User: The target is a helix-turn-helix transcriptional regulator from Prevotella. The site mixes arginines, which need water or polar partners, with nonpolar side chains and exposed loop backbone. How does an 83-residue minibinder accommodate all three?

Target sequence: MSRNENRKQIGKLLSHKREEKGITIEQLAIKTGLSETNLKRIEEGRYNIGVDMLMNIINALETKILLV

Starting binder: SESLEDLIDRYNDISNRVMKANVKKDEARDLLDRAKDLKSDLERALDRAKKAGDKKLVKSLEYLISDIEEVIDAAKDALKERQ

The two are predicted to dock like this:
Amino acid sequence: MSRNENRKQIGKLLSHKREEKGITIEQLAIKTGLSETNLKRIEEGRYNIGVDMLMNIINALETKILLV
Amino acid sequence: SESLEDLIDRYNDISNRVMKANVKKDEARDLLDRAKDLKSDLERALDRAKKAGDKKLVKSLEYLISDIEEVIDAAKDALKERQ
């Protein structure tokens, strides 16, 4: 199981939820305190981000993680 | 020598900070230097792990080297973009 595949999967879920809510990268950057460049790269799955940074983004999107 | 846990902690500290929008040019320079130092230390740890035949540690260190290279790029971008 590739670590890069996990990061890309999570990044796509974040991008989809952001777009679904009509939130721009600029708006999410303001809410999270992350740079726009790094948010784009997080959505592309480039970085090994920690759980706290992931939850910062989840909370800024006003959504939640659900395990099924 | 520095443990894998210590190396991971250094990675997390640099990574978490470098991605913030409020990192100024002087701090970006410091983060870049720290990231390069960590990469060098990881490379030395990798050489020792290879000589010891510790395949699990080799794999972990190779992942961290790949991860820190992306953080180095992030620090370089911050250095170019910030005041």
């Amino acid at each position: 199981m590739s670590r890069n595949e996990n990061r890309k999967q999570i990044g796509k879920l974040l991008s989809h939820k952001r777009e679904e809510k009509g939130i721009t990268i600029e708006q999410l950057a303001i809410k999270t305190g992350l740079s726009e460049t790094n948010l784009k790269r997080i959505e592309e799955g480039r970085y090994n981000i920690g759980v706290d940074m992931l939850m910062n983004i989840i909370n800024a999107l006003e959504t939640k993680i659900l395990l099924v | 020598s520095e443990s894998l846990e210590d190396l991971i902690d250094r990675y997390n500290d640099i990574s978490n900070r470098v991605m913030k929008a409020n990192v100024k040019k002087d701090e970006a320079r410091d983060l870049l230097d720290r990231a390069k130092d960590l990469k060098s230390d990881l490379e030395r740890a990798l050489d020792r792990a290879k000589k010891a035949g510790d395949k699990k540690l080799v794999k972990s260190l190779e992942y961290l080297i790949s991860d820190i290279e992306e953080v180095i790029d992030a620090a370089k971008d911050a250095l170019k973009e910030r005041q």

Advisor: The binder's helix 3 offers acids: D67 pairs with target R7, E70 and D73 with target R46, and D77 with target R41. On helix 1, binder M19 lies against target N38, Y47, I49 and M53. Binder Y11 and D67 hydrogen-bond to target N48, while the backbones of binder M19 and A21 bond to those of target S35 and G33. All structures and outcomes here are model predictions, untested by experiment. The starting binder is the first working design, meaning the best so far, on which each mutant is built and against which it is judged.

User: True or false: A21K, Y63D and D73E would boost the binder's affinity.

Advisor: False; predicted affinity goes down. Binder D63 gains a salt bridge to target R3, but the longer E73 loses the one to target R46. In the binder's loop, K21 keeps its backbone bond while K20 leaves target L34. Either loss could contribute.

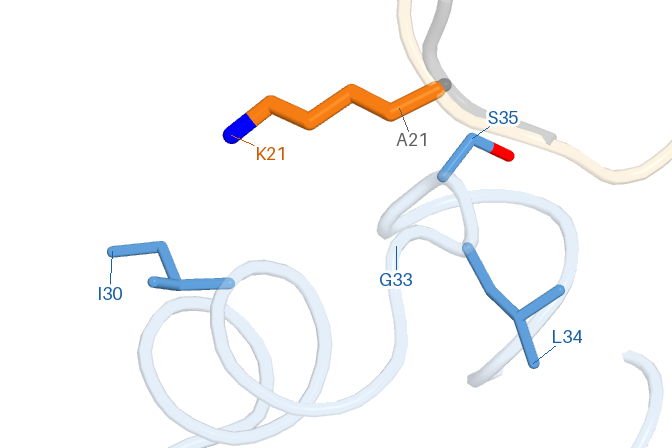
A21K near target I30, G33, L34 and S35, with the old side chain gray, the new one orange and target residues blue. Throughout, dashed lines are the polar contacts of just the one model drawn; the text counts only contacts that most of the models share.

User: What do D73L, A74K and R82K do to affinity?

Advisor: They lower it sharply in the prediction, and no reliable bound arrangement emerges. Leucine cannot replace binder D73's salt bridge, and lysine brings bulk and positive charge where binder A74 met target Y47. Both are plausible causes; binder R82 only grazed target S35.

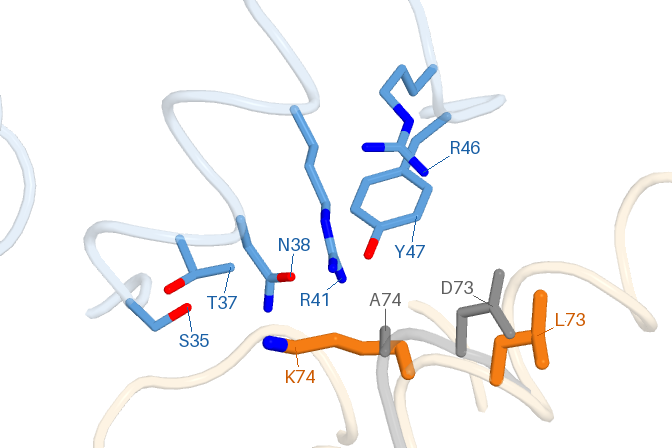
A74K and D73L with target residues including R41, R46 and Y47.

User: Compared with the working design, does Y63D alone improve binding?

Advisor: No, predicted binding is on a par. Binder Y63 rested against target R3; aspartate keeps that contact and adds a salt bridge. The attraction may merely offset the lost aromatic surface and the cost of pulling charges from water.

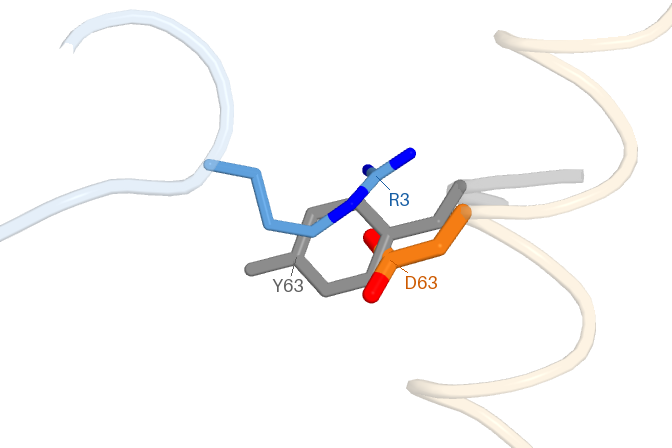
Y63D beside target R3.

User: Consider Y11R, D67V and D73N. Do they raise, lower or preserve binding?

Advisor: They lower predicted binding. Binder R11 still bonds to the backbone of target N48 but lacks the ring's packing. Binder V67 touches that asparagine without hydrogen-bonding to it or pairing with target R7, and target R46 loses its salt bridges. Losing so much charge pairing probably hurts, though no mutation is isolated.

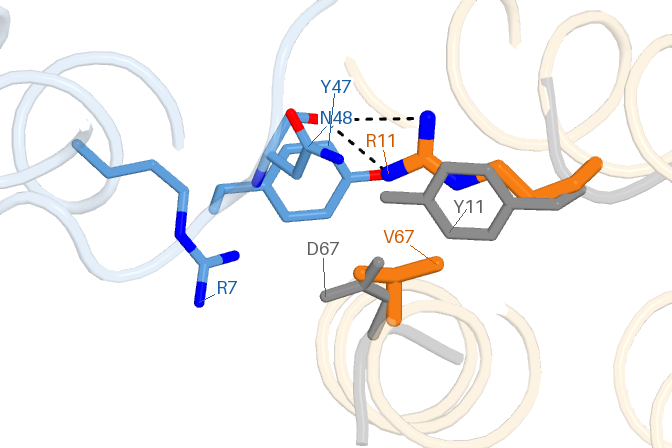
D67V and Y11R with target R7, Y47 and N48.

User: Do Y11P, N16S and E81L give better affinity than the working design has?

Advisor: No, far poorer predicted affinity, with no trustworthy placement on the target. Proline removes the binder tyrosine that held target N48 and may distort helix 1, since it lacks a backbone NH. Shortening binder N16, which met target M53, or changing binder E81 could also matter.

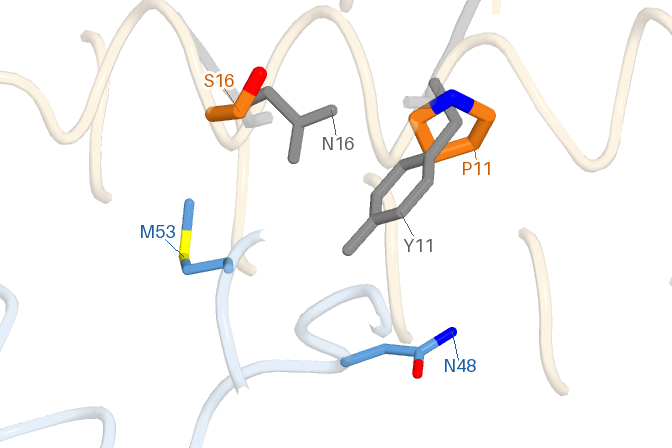
N16S and Y11P with target N48 and M53.

User: True or false: A21K by itself would boost affinity.

Advisor: False; computed affinity falls. The lysine keeps the backbone bond to target G33 and touches more of that loop, yet binder K20 loses target L34 and binder A74 loses target Y47. A long side chain here may shift how the binder sits.

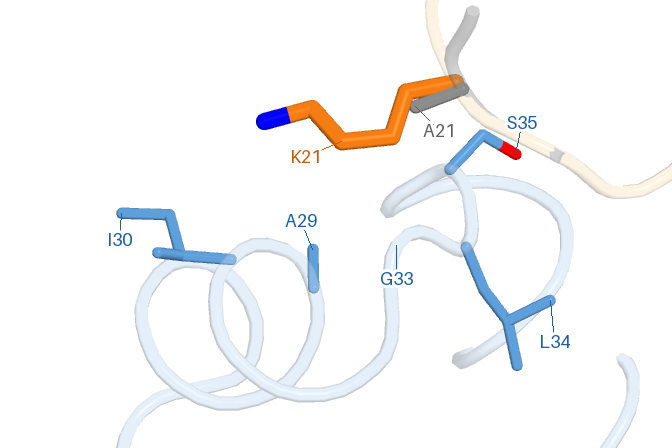
A21K with target A29, I30, G33, L34 and S35.

User: What does D67G do to affinity?

Advisor: It greatly lowers predicted affinity, leaving the complex uncertain. Glycine removes the carboxylate that linked target R7 and N48, and its flexibility can destabilize a helix. Because this mutation comes alone, the loss traces to binder position 67.

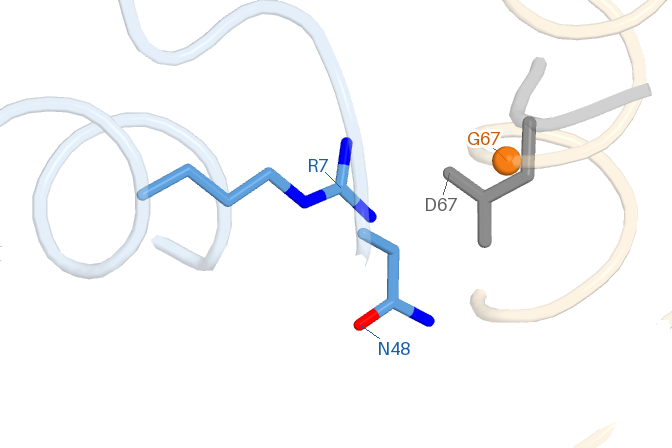
D67G with target R7 and N48.

User: Against the working design, does the K20L, D67Y, E81A mutant bind better?

Advisor: No, modelled binding declines steeply, and the new contacts cannot be assigned. Tyrosine puts a large neutral ring where binder D67 paired with target R7. That is the likeliest cause given D67G, although the other mutations may contribute.

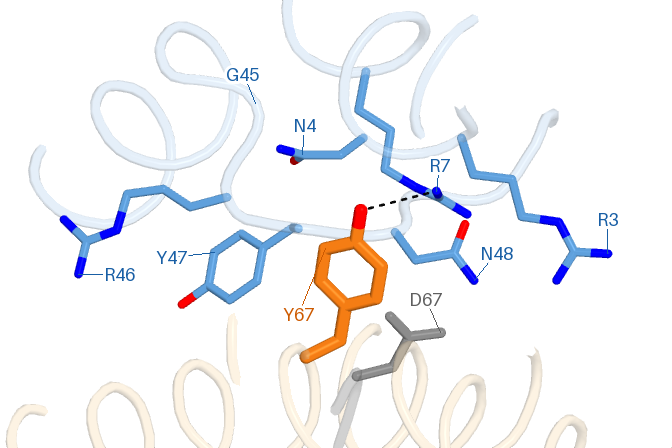
D67Y among target residues including R3, R7, Y47 and N48.

User: Consider K20P, D67G and A74Y. Is binding raised, lowered or preserved?

Advisor: It is predicted to drop greatly, with no dependable bound structure. D67G does that alone, so this says little about proline in the binder's loop or a ring at binder position 74, facing target Y47.

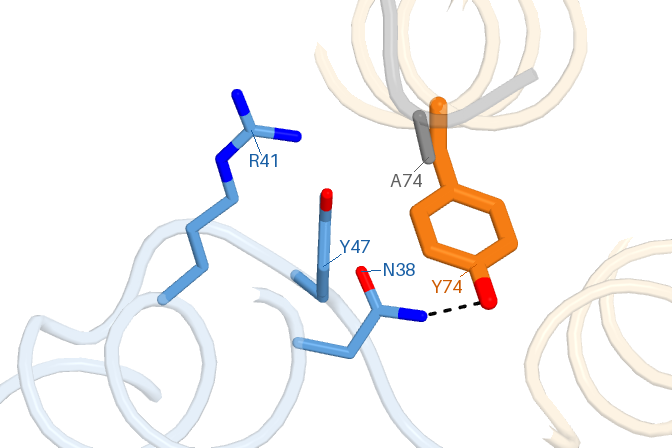
A74Y with target N38, R41 and Y47.

User: Does E81L alone give better affinity than the working design has?

Advisor: No, poorer predicted affinity. Binder E81, late in helix 3, only brushed target T37, and leucine finds no lasting partner. Binder K20 and A21 also lose their packing against target L34 and S35. The local contacts do not explain this.

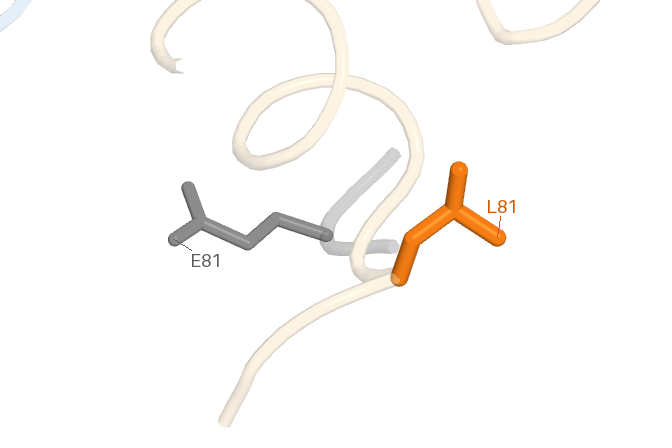
E81L, with the old binder laid onto the new pose and no target residue near enough to draw.

User: True or false: N12Y would boost affinity.

Advisor: True, predicted affinity goes up. Binder N12, on helix 1, had no consistent partner. Tyrosine reaches far enough to hydrogen-bond to target N48 and rest against target G50, whose lack of a side chain probably leaves room for a flat ring. N12Y enters the working design.

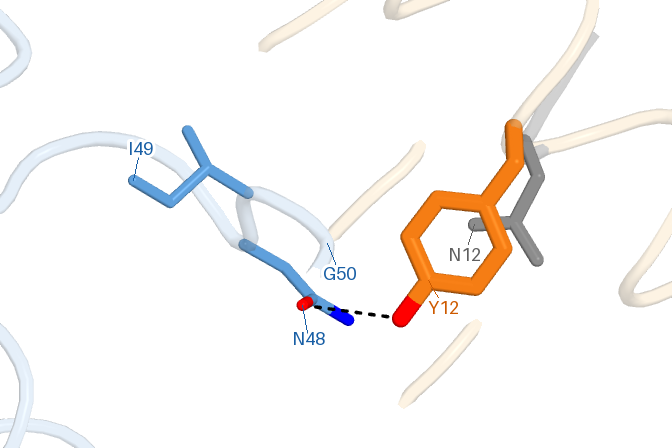
N12Y with target N48, I49 and G50.

User: What do K20M, Y63D and S66E do to affinity?

Advisor: They raise it, by prediction. Binder D63 and E66, about a helical turn apart, both form salt bridges with target R3, which the old residues only touched. In the loop, binder M20 lies on target G33, whereas lysine met target L34, and binder M19 gains a backbone hydrogen bond with target N38. Y63D was neutral alone, suggesting that the other mutations or the combination matter. All three are carried forward.

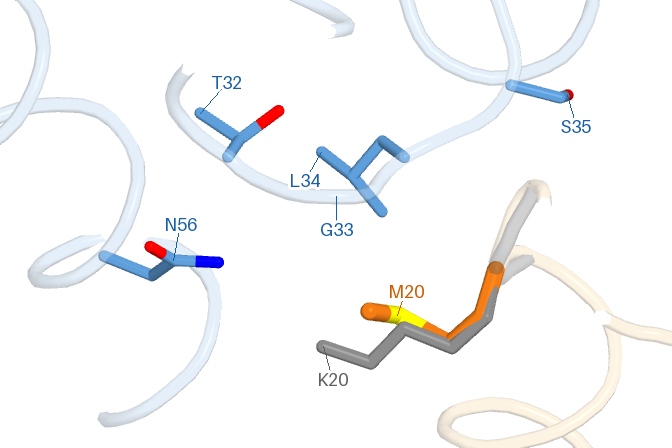
K20M with target T32, G33, L34, S35 and N56.

User: Compared with this working design, do M19T, D63E and E70Y improve binding?

Advisor: No, computed binding is about level. Binder T19 keeps the backbone bond to target S35 but no longer reaches target I49. Binder E63 still pairs with target R3, and binder Y70 exchanges the salt bridge to target R46 for packing. New contacts from binder M20 to target L34 and M53 may compensate. The working design stays unchanged.

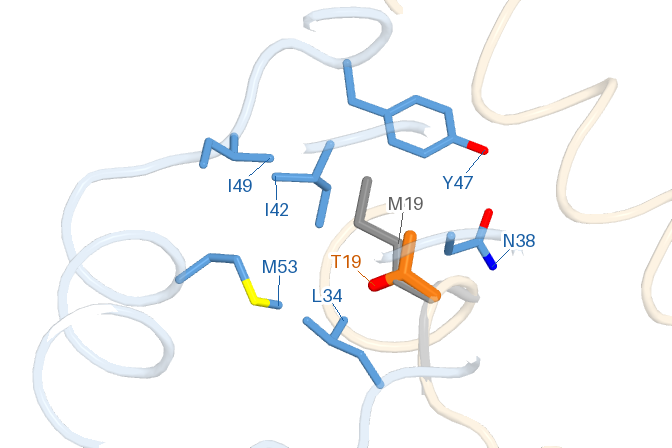
M19T with target L34, N38, I42, Y47, I49 and M53.

User: Consider D63L, E66Q and D67E. Do they raise, lower or preserve binding?

Advisor: They lower predicted binding substantially. Binder L63 and Q66 give up the salt bridges to target R3, while binder E67 retains aspartate's links to target R3, R7 and N48. Lost charge or strain from the longer acid may contribute, but the contacts do not settle why the drop is so large.

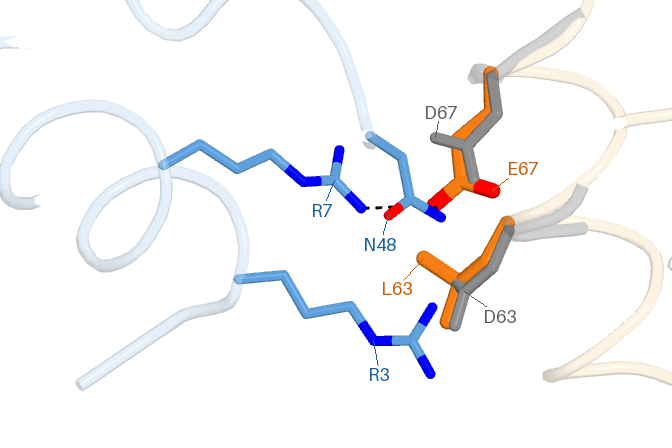
D67E and D63L with target R3, R7 and N48.

User: Do Y11F, D63I and E70Q give better affinity than the working design has?

Advisor: No, expected affinity is poorer. Binder F11 still touches target N48 but lacks the hydroxyl that bonded to its backbone. Binder positions 63 and 67 lose their salt bridges to target R3, and position 70 its bridge to target R46. New hydrogen bonds from binder Q70 and S15 apparently do not make up the difference.

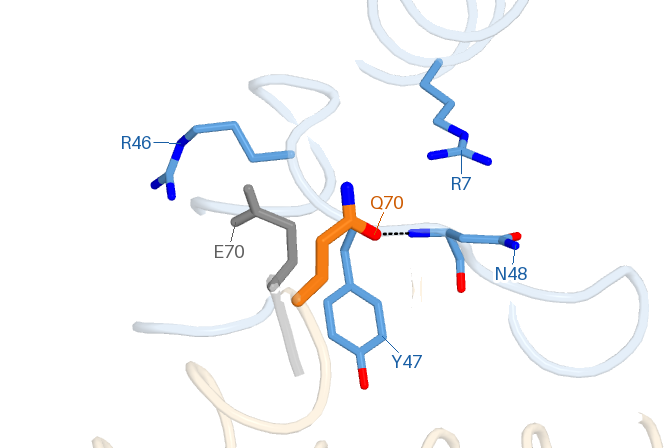
E70Q with target R7, R46, Y47 and N48.

User: True or false: D63N, E66G and E81R would boost affinity.

Advisor: False; predicted affinity stays level. Binder N63 and G66 form no salt bridges with target R3, and binder R81 loses a hydrogen bond to target T37, while binder M20 gains contact with target L34. Those salt bridges thus seem dispensable here, which casts suspicion on D67E or D63L in the earlier steep drop.

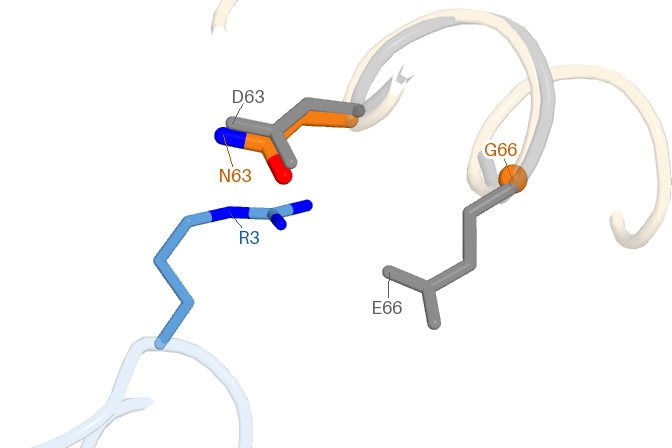
D63N and E66G beside target R3.

User: What do A21D, D67W and A74L do to affinity?

Advisor: They cut modelled affinity severely. Binder W67 touches target N48 but loses aspartate's hydrogen bond and salt bridges, and binder Y11 and Y12 lose their packing on that asparagine, Y12 its hydrogen bond too. Binder D21 keeps alanine's contacts, and binder L74 adds one with target R41. Disruption by the bulky tryptophan is the most plausible explanation.

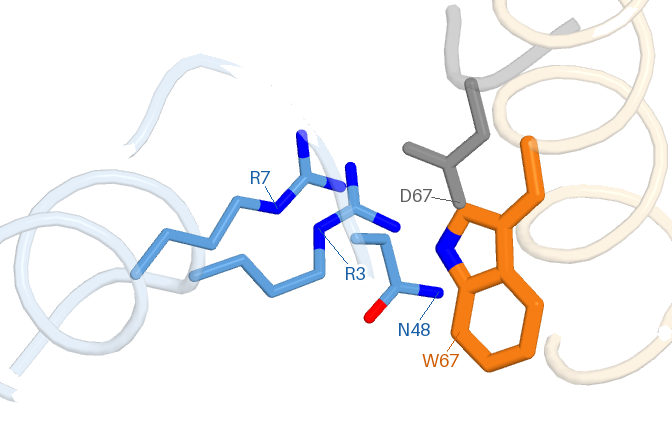
D67W with target R3, R7 and N48.

User: Compared with the working design, does the Y12K, D13A, E70V mutant bind better?

Advisor: Yes, predicted binding improves, and these mutations are kept. Binder K12 loses tyrosine's contacts, position 13 has no regular partner before or after, and V70 drops the salt bridge to target R46 while staying on target Y47. Binder S15 gains hydrogen bonds to that tyrosine, and binder M19 reaches target L34. Nonpolar valine may suit the ring, but similar S15 bonds appear in poorer mutants, so the gain is only partly explained.

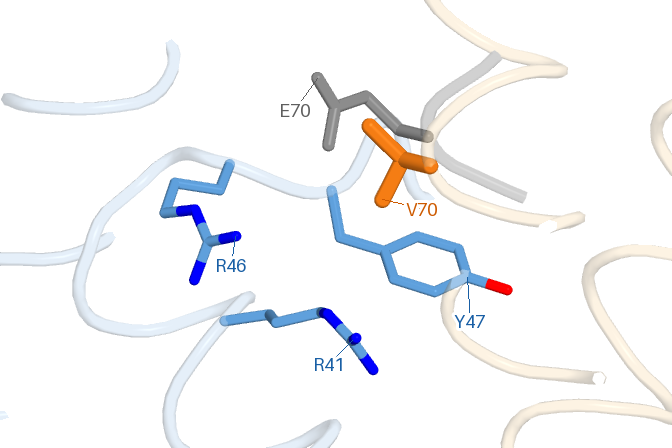
E70V with target R41, R46 and Y47.

User: Which design is best overall, and what does this target want?

Advisor: The best carries N12K, D13A, K20M, Y63D, S66E and E70V, and is predicted to bind far better than the start.

Final binder: SESLEDLIDRYKAISNRVMMANVKKDEARDLLDRAKDLKSDLERALDRAKKAGDKKLVKSLEDLIEDIEVVIDAAKDALKERQ

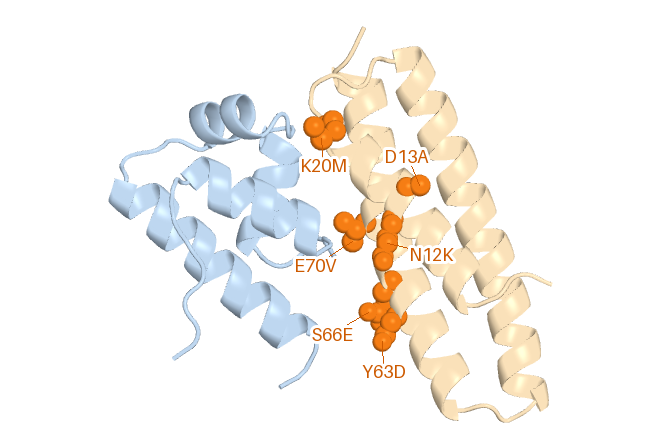
The whole final complex, target pale blue and binder pale orange, with side chains that differ from the start as orange spheres.

The predictions most clearly favor aspartate at binder position 67, where a short acid joins target R3, R7 and N48. Every mutant replacing it fares worse, even with glutamate, although only glycine is tested alone. They also appear to favor binder Y11, whose hydroxyl reaches the backbone of target N48.

Around target Y47, the favored design combines hydrogen bonds from binder S15 with nonpolar packing from binder M19, V70 and V71. The backbones of binder M19 and A21 hold the target's G33 to S35 loop, with binder M20 alongside. Binder D63 and E66 meet target R3, and binder D77 meets target R41, but salt bridges do not reliably improve predicted binding: those at binder positions 63, 66 and 70 can be given up in some combinations.

The predictions disfavor lysine at binder position 21 and leucine at 81. On weaker evidence, from combined mutations, they also argue against proline in helix 1, replacing binder D73 and enlarging binder A74.